Q: What is the target, and where is the site?

A: It is a MarR-type helix-turn-helix domain protein from Actinomycetota. The mostly helical site combines hydrophobic side chains, exposed backbone and charged residues.

Q: The target sequence is: MDQSEKVKQVLRLQEELIHHRAMLDAGPWLELNMSTPQLKALLLISEEDAIRMRELARKLGGSFSNATVLVDRLVERGLVERMMEPQDRRVVLVHATEDGRLLIEQLVTSWRSLTEALLKGLSPEDLETVRKALGILVNAAQDRDKAEE

The starting 80-residue minibinder is: SNMIYKMIYFYYLIQFLKHELSKKLAKKESGGEVDEEEIKEVKEAVEDLEKVVKENDLDSDPSIKLLIKGFQLIIEIISQ

The predicted pose of the binder on its target:
């Protein structure tokens, strides 16, 4: 079997895993009572210690007023707060509260637990094979990153 | 940008759409009405899913194409 066909098989297997994960019911996620743009905003805000409102609006891809409405909803839920930049009070910053941070940690844990459940179902031999295979890919990616520098 | 957060959002969009469209279709089939704001919400979620799929070079995957087309069809049904 040639190398090109093996690469195609690996790509198909990755797509099948994405599909199977997409079909799993992640129960806690359905109880968020949060719109998809609200979650997107919370995730973007949580990537940094604080983000400027204009940068958040740019990343969301909508108008500044749409971003303001989304942030208002997140503030009402106690998930984010506004503050003024210390060196320029005309600049509005947004950051996640402790409750917002804890919600994001819950989602990350829930996301990881889907993969954990699959891995825990493997025999020790199969788990070691998966670990080695993923390690090969990570090393290859790291080698390419160093070569590009 | 946080890759885990991007995957969380991608997965959440799919779960959100599966759940909401199933619910709204059942409501429509039992004689209820789905209002314009509910329809707008799921339309915008599908649009954002299409952007995420394209940005990650997944838009040629046959399974993802069928999933998105299925969502779009259900949106047409509940919009009538």

How are replacements in the binder judged?

A: Each variant is compared with the working design, the best so far. All structures and binding effects are computed from modelled interfaces, not measured.

Q: What does S1->N + M7->L + Y11->I do?

A: Predicted binding is weaker, with no reliable pose. S1 only grazed target E47, but M7 lay against target W111, and Y11 touched W29 and W111 while hydrogen-bonding to the target's L24 backbone. Any of the replacements could be responsible.

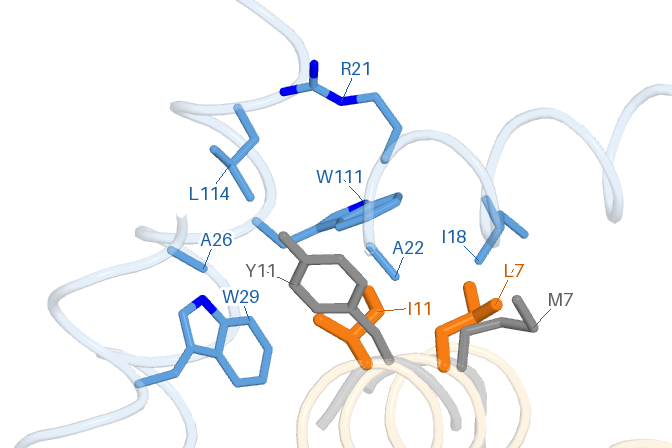
Y11->I and M7->L near target W29 and W111, with old side chains gray, new ones orange and target residues blue. In every panel, a dashed line is a polar contact in that particular model; the text follows the consensus of the predictions, so the two can differ.

Q: And Y5->N + Y12->V?

A: This is predicted to bind more weakly, and its placement is uncertain. Y5 covered target L43, I104 and V108; Y12 met W29, T36 and L39 and hydrogen-bonded to the target's M34 backbone. Valine cannot make that bond.

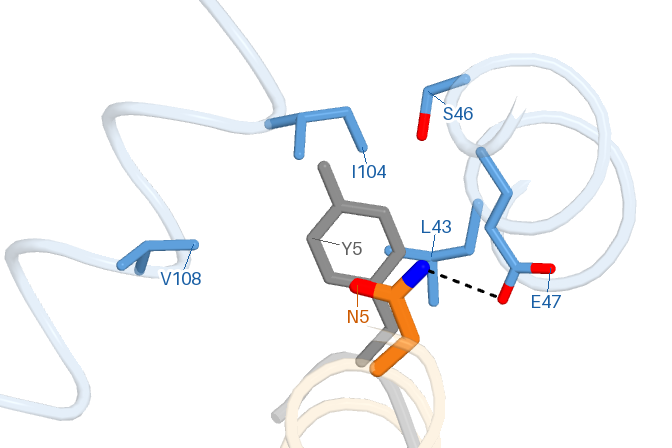
Y5->N beside target L43, I104 and V108.

Q: What about I4->G + Y5->T + A45->E + S63->D?

A: Predicted affinity is far lower, and no dependable pose emerges. Glycine removes the side chain that met target V108 and may loosen the first helix, while threonine replaces Y5's ring. A45 and S63 had only marginal contacts.

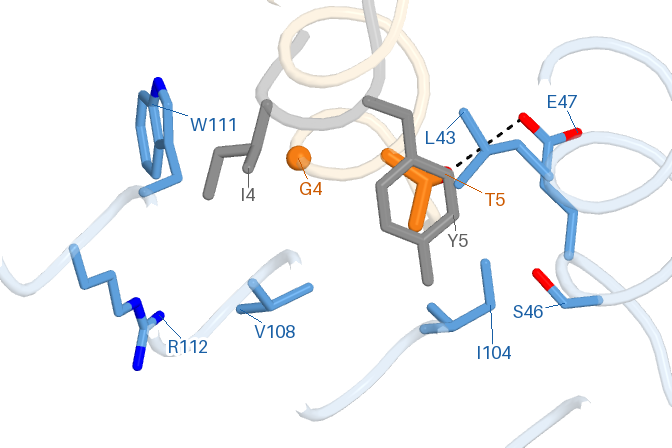
Y5->T and I4->G near target L43, V108 and W111.

Q: How does Y5->E + I14->A + D48->S fare?

A: It scores far below the working design, without a trustworthy pose. Glutamate may be repelled by target E47, alanine shortens the side chain facing target A22, and serine cannot keep D48's salt bridge to target K40.

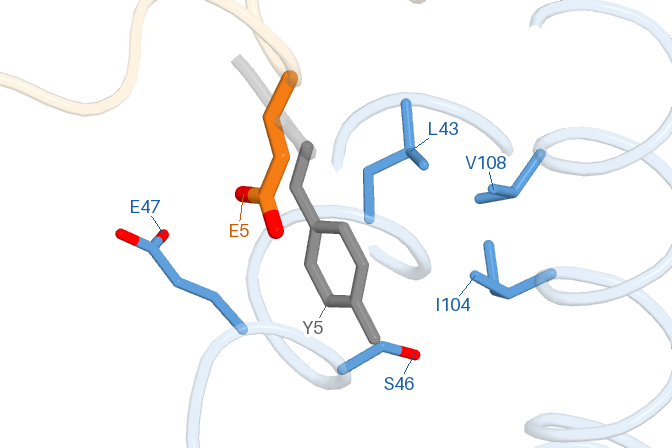
Y5->E beside target L43 and E47.

Q: And Y5->D + M7->L + I8->M + Q15->W?

A: The variant is predicted to bind worse, and its pose is unresolved. I8 nestled among target W29, L107, V108 and W111, and Q15 hydrogen-bonded to the target's A22 and L24 backbone. Disturbing either could matter, as could an acid near target E47.

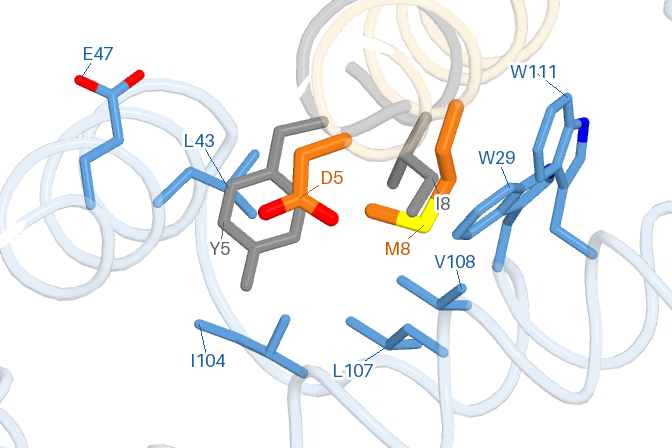
I8->M and Y5->D near target W29, E47 and W111.

Q: What happens with L13->V + D61->Q?

A: It is predicted to bind more tightly and becomes the working design. V13 keeps the contact with target T36. In a binder loop, D61 sat beside the like-charged target E15; neutral glutamine still touches it, plausibly without the repulsion.

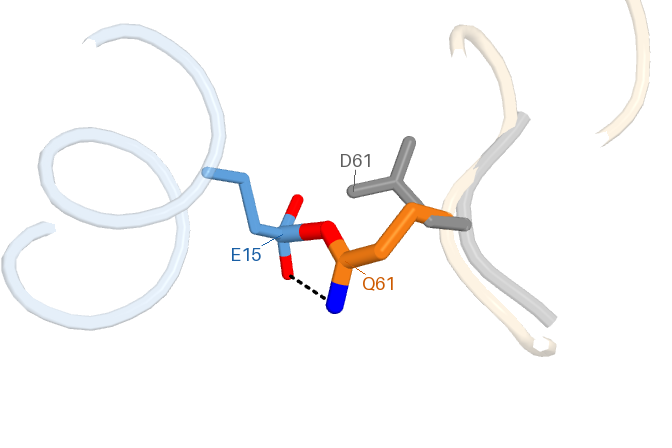
D61->Q beside target E15.

Q: What about F10->Y + F16->T + A45->I?

A: Predicted affinity is higher, so these carry forward. Their own contacts change little: Y10 still meets target I18, T16 meets target T36, and I45 grazes it. Elsewhere, binder D48 trades its salt bridge with target K40 for a hydrogen bond to T36, and binder E55 pairs with K40. The source of the gain is unclear.

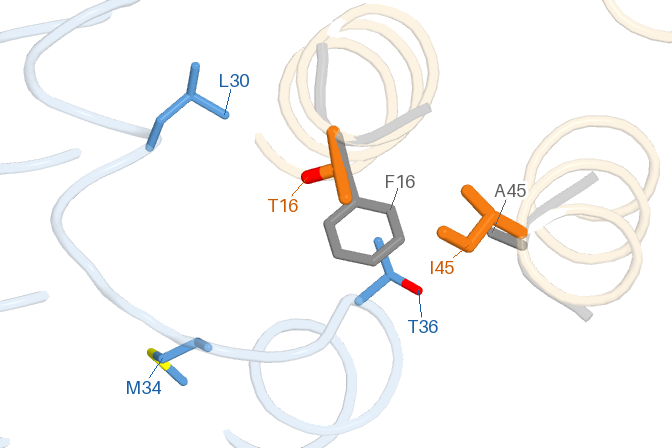
F16->T and A45->I near target L30, M34 and T36.

Q: And Y5->H + M7->E + Y11->A + L58->M?

A: Predicted binding is stronger, and this becomes the working design. H5 covers less surface but hydrogen-bonds to target E47. E7 forms a salt bridge with target R21 and a hydrogen bond to W111. A11 loses tyrosine's bond to the target backbone yet still touches A22, W29 and W111, while M58 meets target E15. The new polar pairings may outweigh the lost packing.

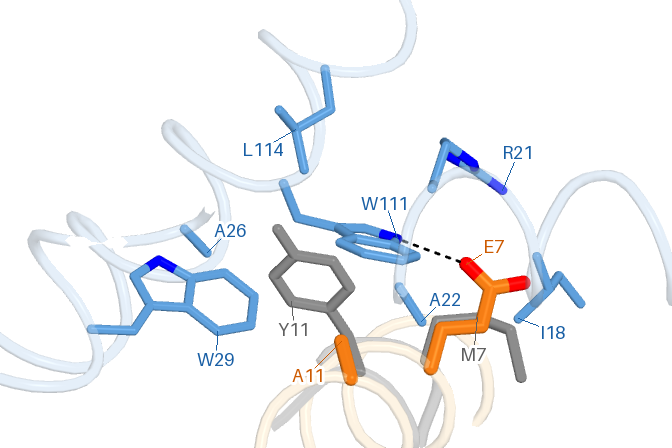
Y11->A and M7->E near target R21, W29 and W111.

Q: What does I4->P + Y12->F + V13->I + D57->F do?

A: It is predicted to bind far more weakly, with no credible pose. Proline may distort the helix where I4 met target W111, and phenylalanine lacks Y12's hydroxyl for bonding to the target's M34 backbone. V13 touched target T36, and D57 only brushed target E15.

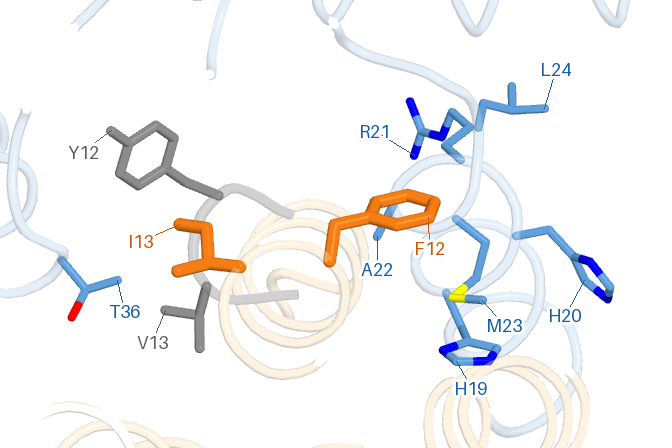
Y12->F and V13->I, overlaid on the earlier pose, with target M23, L24 and T36.

Q: How about I8->Q + T16->D + D48->H + N56->E?

A: Predicted affinity is much lower, and the binder cannot be placed reliably. Glutamine brings a polar group to I8's hydrophobic pocket, a likely cost. T16 and D48 both engaged target T36, so those replacements may contribute too.

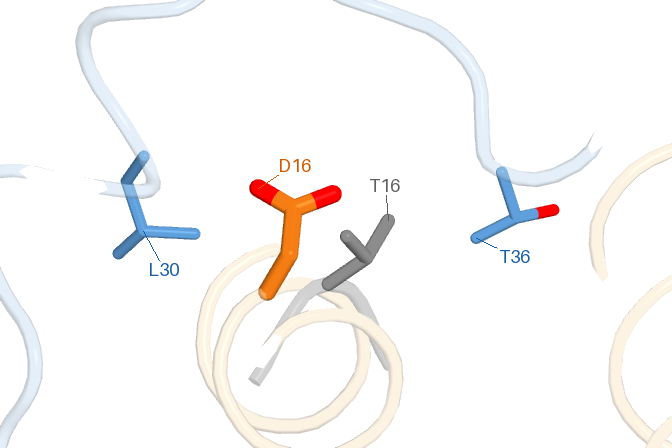
T16->D, overlaid on the earlier pose, near target L30 and T36.

Q: And I4->K + D57->E?

A: This scores far below the working design. The pose shifts, neither new residue holds a target contact, and binder Y10 leaves target I18. Losing isoleucine's packing against target W111 seems the likelier cause, since D57 was peripheral.

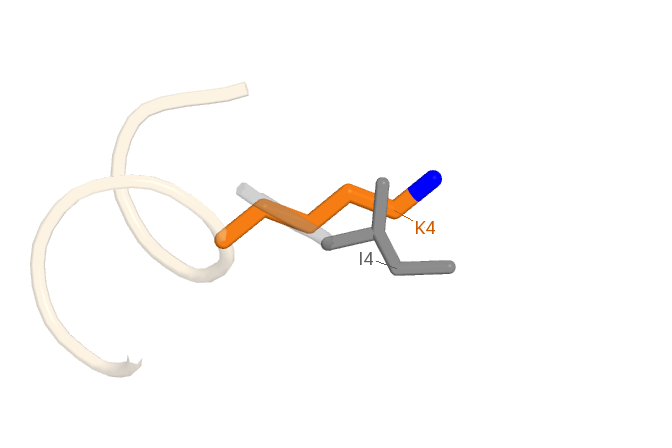
I4->K, with the old binder overlaid on the new pose and no target residue close enough to draw.

Q: What about Y12->H + K18->R + L67->M?

A: It is predicted to bind worse. H12 keeps the hydrogen bond to the target's M34 backbone but loses packing against that residue. R18 touches target M23 without lysine's backbone bond, and M67 loses M23 while retaining target H19. These small losses may add up.

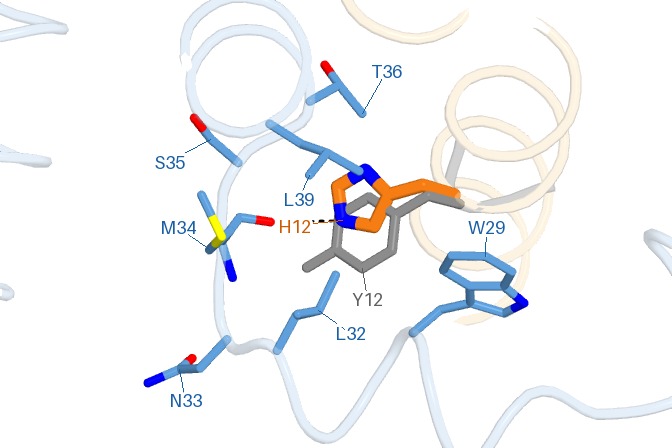
Y12->H among target W29, M34, T36 and L39.

Q: And Y12->M + H19->I + E55->Q?

A: Predicted binding is much weaker. M12 still lies against target W29, T36 and L39 but makes no bond to the M34 backbone, suggesting that hydrophobic bulk is not enough here. Binder I19 only skims target L30, Q55 has no lasting contact, and binder I8 loses target W29.

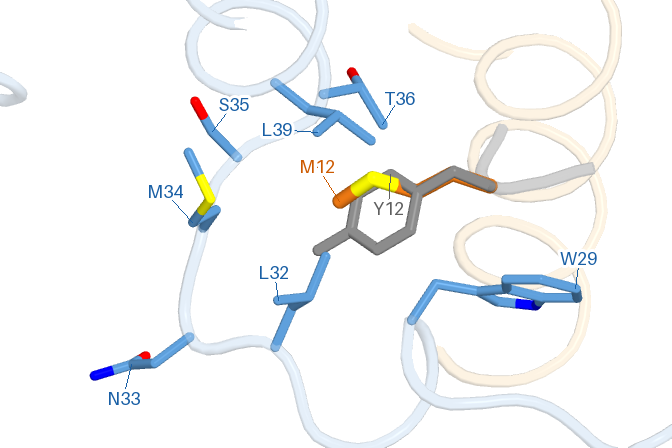
Y12->M among target W29, M34, T36 and L39.

Q: How does N2->S + H5->S + Y10->F + K54->E fare?

A: It is predicted to bind more weakly. S5 keeps target L43 but loses the hydrogen bond to E47. In the working design Y10 hydrogen-bonds to target H19, which phenylalanine cannot do. Those losses probably matter more than binder positions 2 and 54, which have little or no contact.

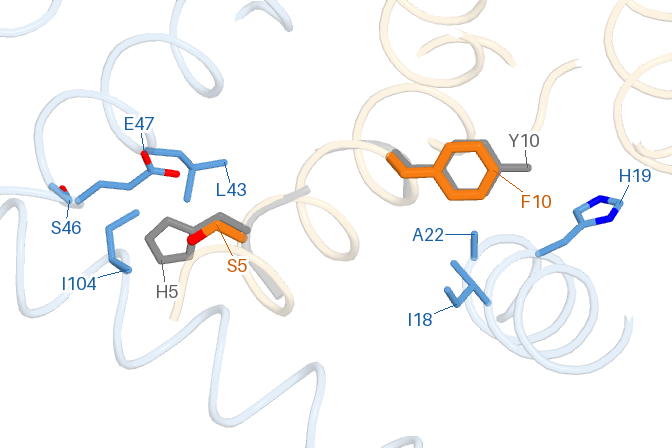
Y10->F and H5->S near target H19, L43 and E47.

Q: What does Y9->Q + L67->F do?

A: Predicted affinity falls sharply, and the pose is uncertain. Y9 rested on target T36 and K40, and L67, in the third helix, on target H19 and M23. Glutamine gives up a broad ring, while phenylalanine may crowd its spot.

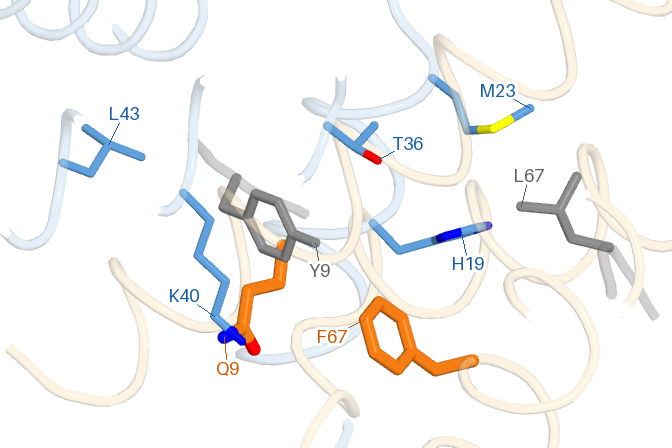
Y9->Q and L67->F, overlaid on the earlier pose, near target H19, M23, T36 and K40.

Q: And E7->M + Y10->F + I45->A + Q61->S?

A: This scores below the working design. M7 retains packing on target I18 and W111 but loses the R21 salt bridge and W111 hydrogen bond. F10 drops the bond to target H19, S61 drops glutamine's bond to target E15, and A45 makes no stable contact. Packing alone apparently does not compensate.

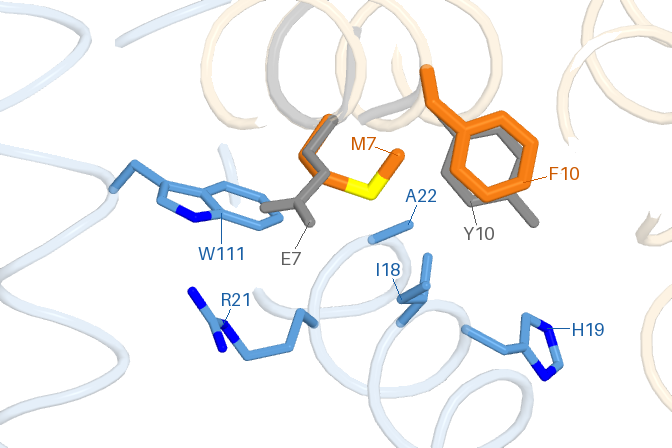
E7->M and Y10->F near target H19, R21 and W111.

Q: What about E7->Y + Y10->F + I45->V + E55->K?

A: It is predicted to bind far worse, without a reliable pose. The side chains that paired with target R21 and H19 are gone, and K55 may put a like charge near target K40. I45 only grazed the target.

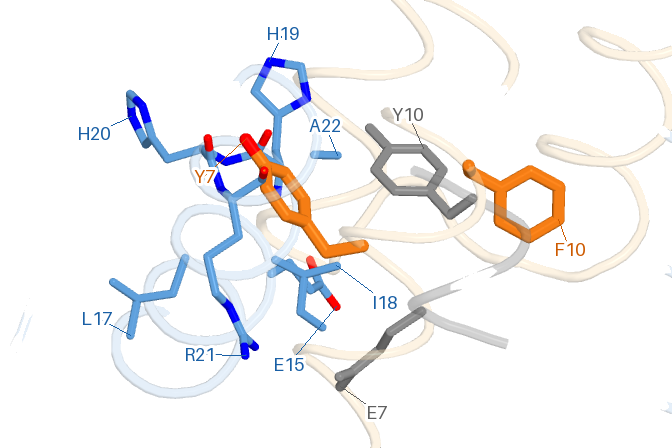
Y10->F and E7->Y, overlaid on the earlier pose, with target I18, H19 and R21.

Q: And Y12->W + K51->M?

A: Predicted binding is weaker. W12 keeps tyrosine's contacts, including the bond to the target's M34 backbone, and adds L32; M51 merely brushes target K40. The contacts do not explain the decline.

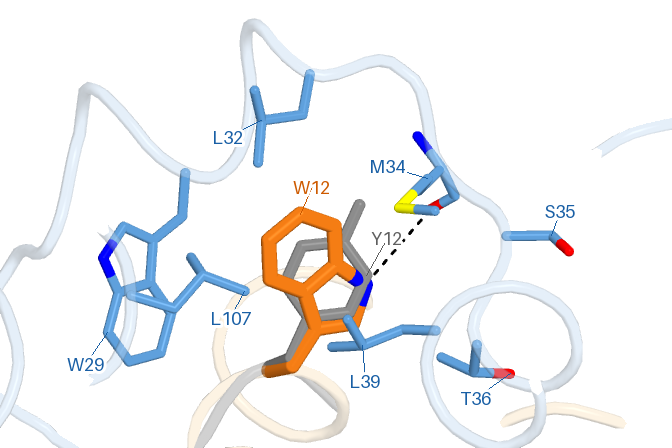
Y12->W among target W29, L32, M34 and L39.

Q: Which design is best overall?

A: The one carrying Y5->H + M7->E + F10->Y + Y11->A + L13->V + F16->T + A45->I + L58->M + D61->Q. It is predicted to bind far more tightly than the start, with a confidently modelled interface.

Its sequence is: SNMIHKEIYYAYVIQTLKHELSKKLAKKESGGEVDEEEIKEVKEIVEDLEKVVKENDMDSQPSIKLLIKGFQLIIEIISQ

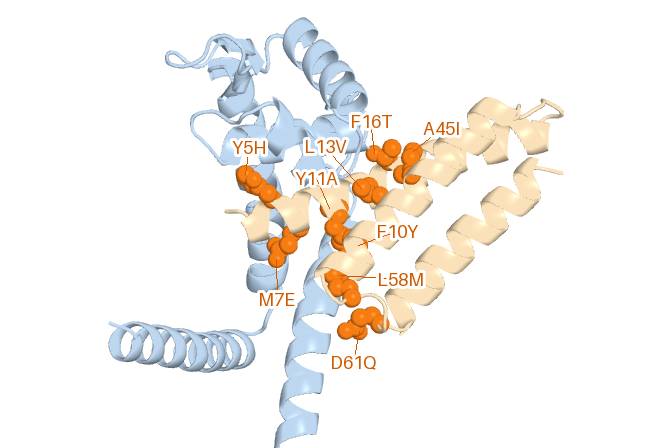
The final complex, with the target pale blue, the binder pale orange and side chains that differ from the start as orange spheres.

Q: What does this target want from a binder?

A: The predictions favor a first helix with a hydrophobic center and matched polar partners, though grouped replacements leave individual credit uncertain. Binder I4 and I8 supply aliphatic packing against target W111, with I8 also reaching W29, L107 and V108. Y9 covers target T36 and K40, and a small residue suffices at binder position 11. Y12 combines packing with a bond to the target's M34 backbone; every variant replacing it scores lower.

Around that center, the predictions favor binder H5 facing target E47, binder E7 facing target R21, the hydroxyl of binder Y10 facing target H19, and neutral binder Q61 beside target E15. They disfavor glycine, proline or lysine at binder position 4, a polar residue at 8, acids near target E15 or E47, and trading these polar pairings for packing alone.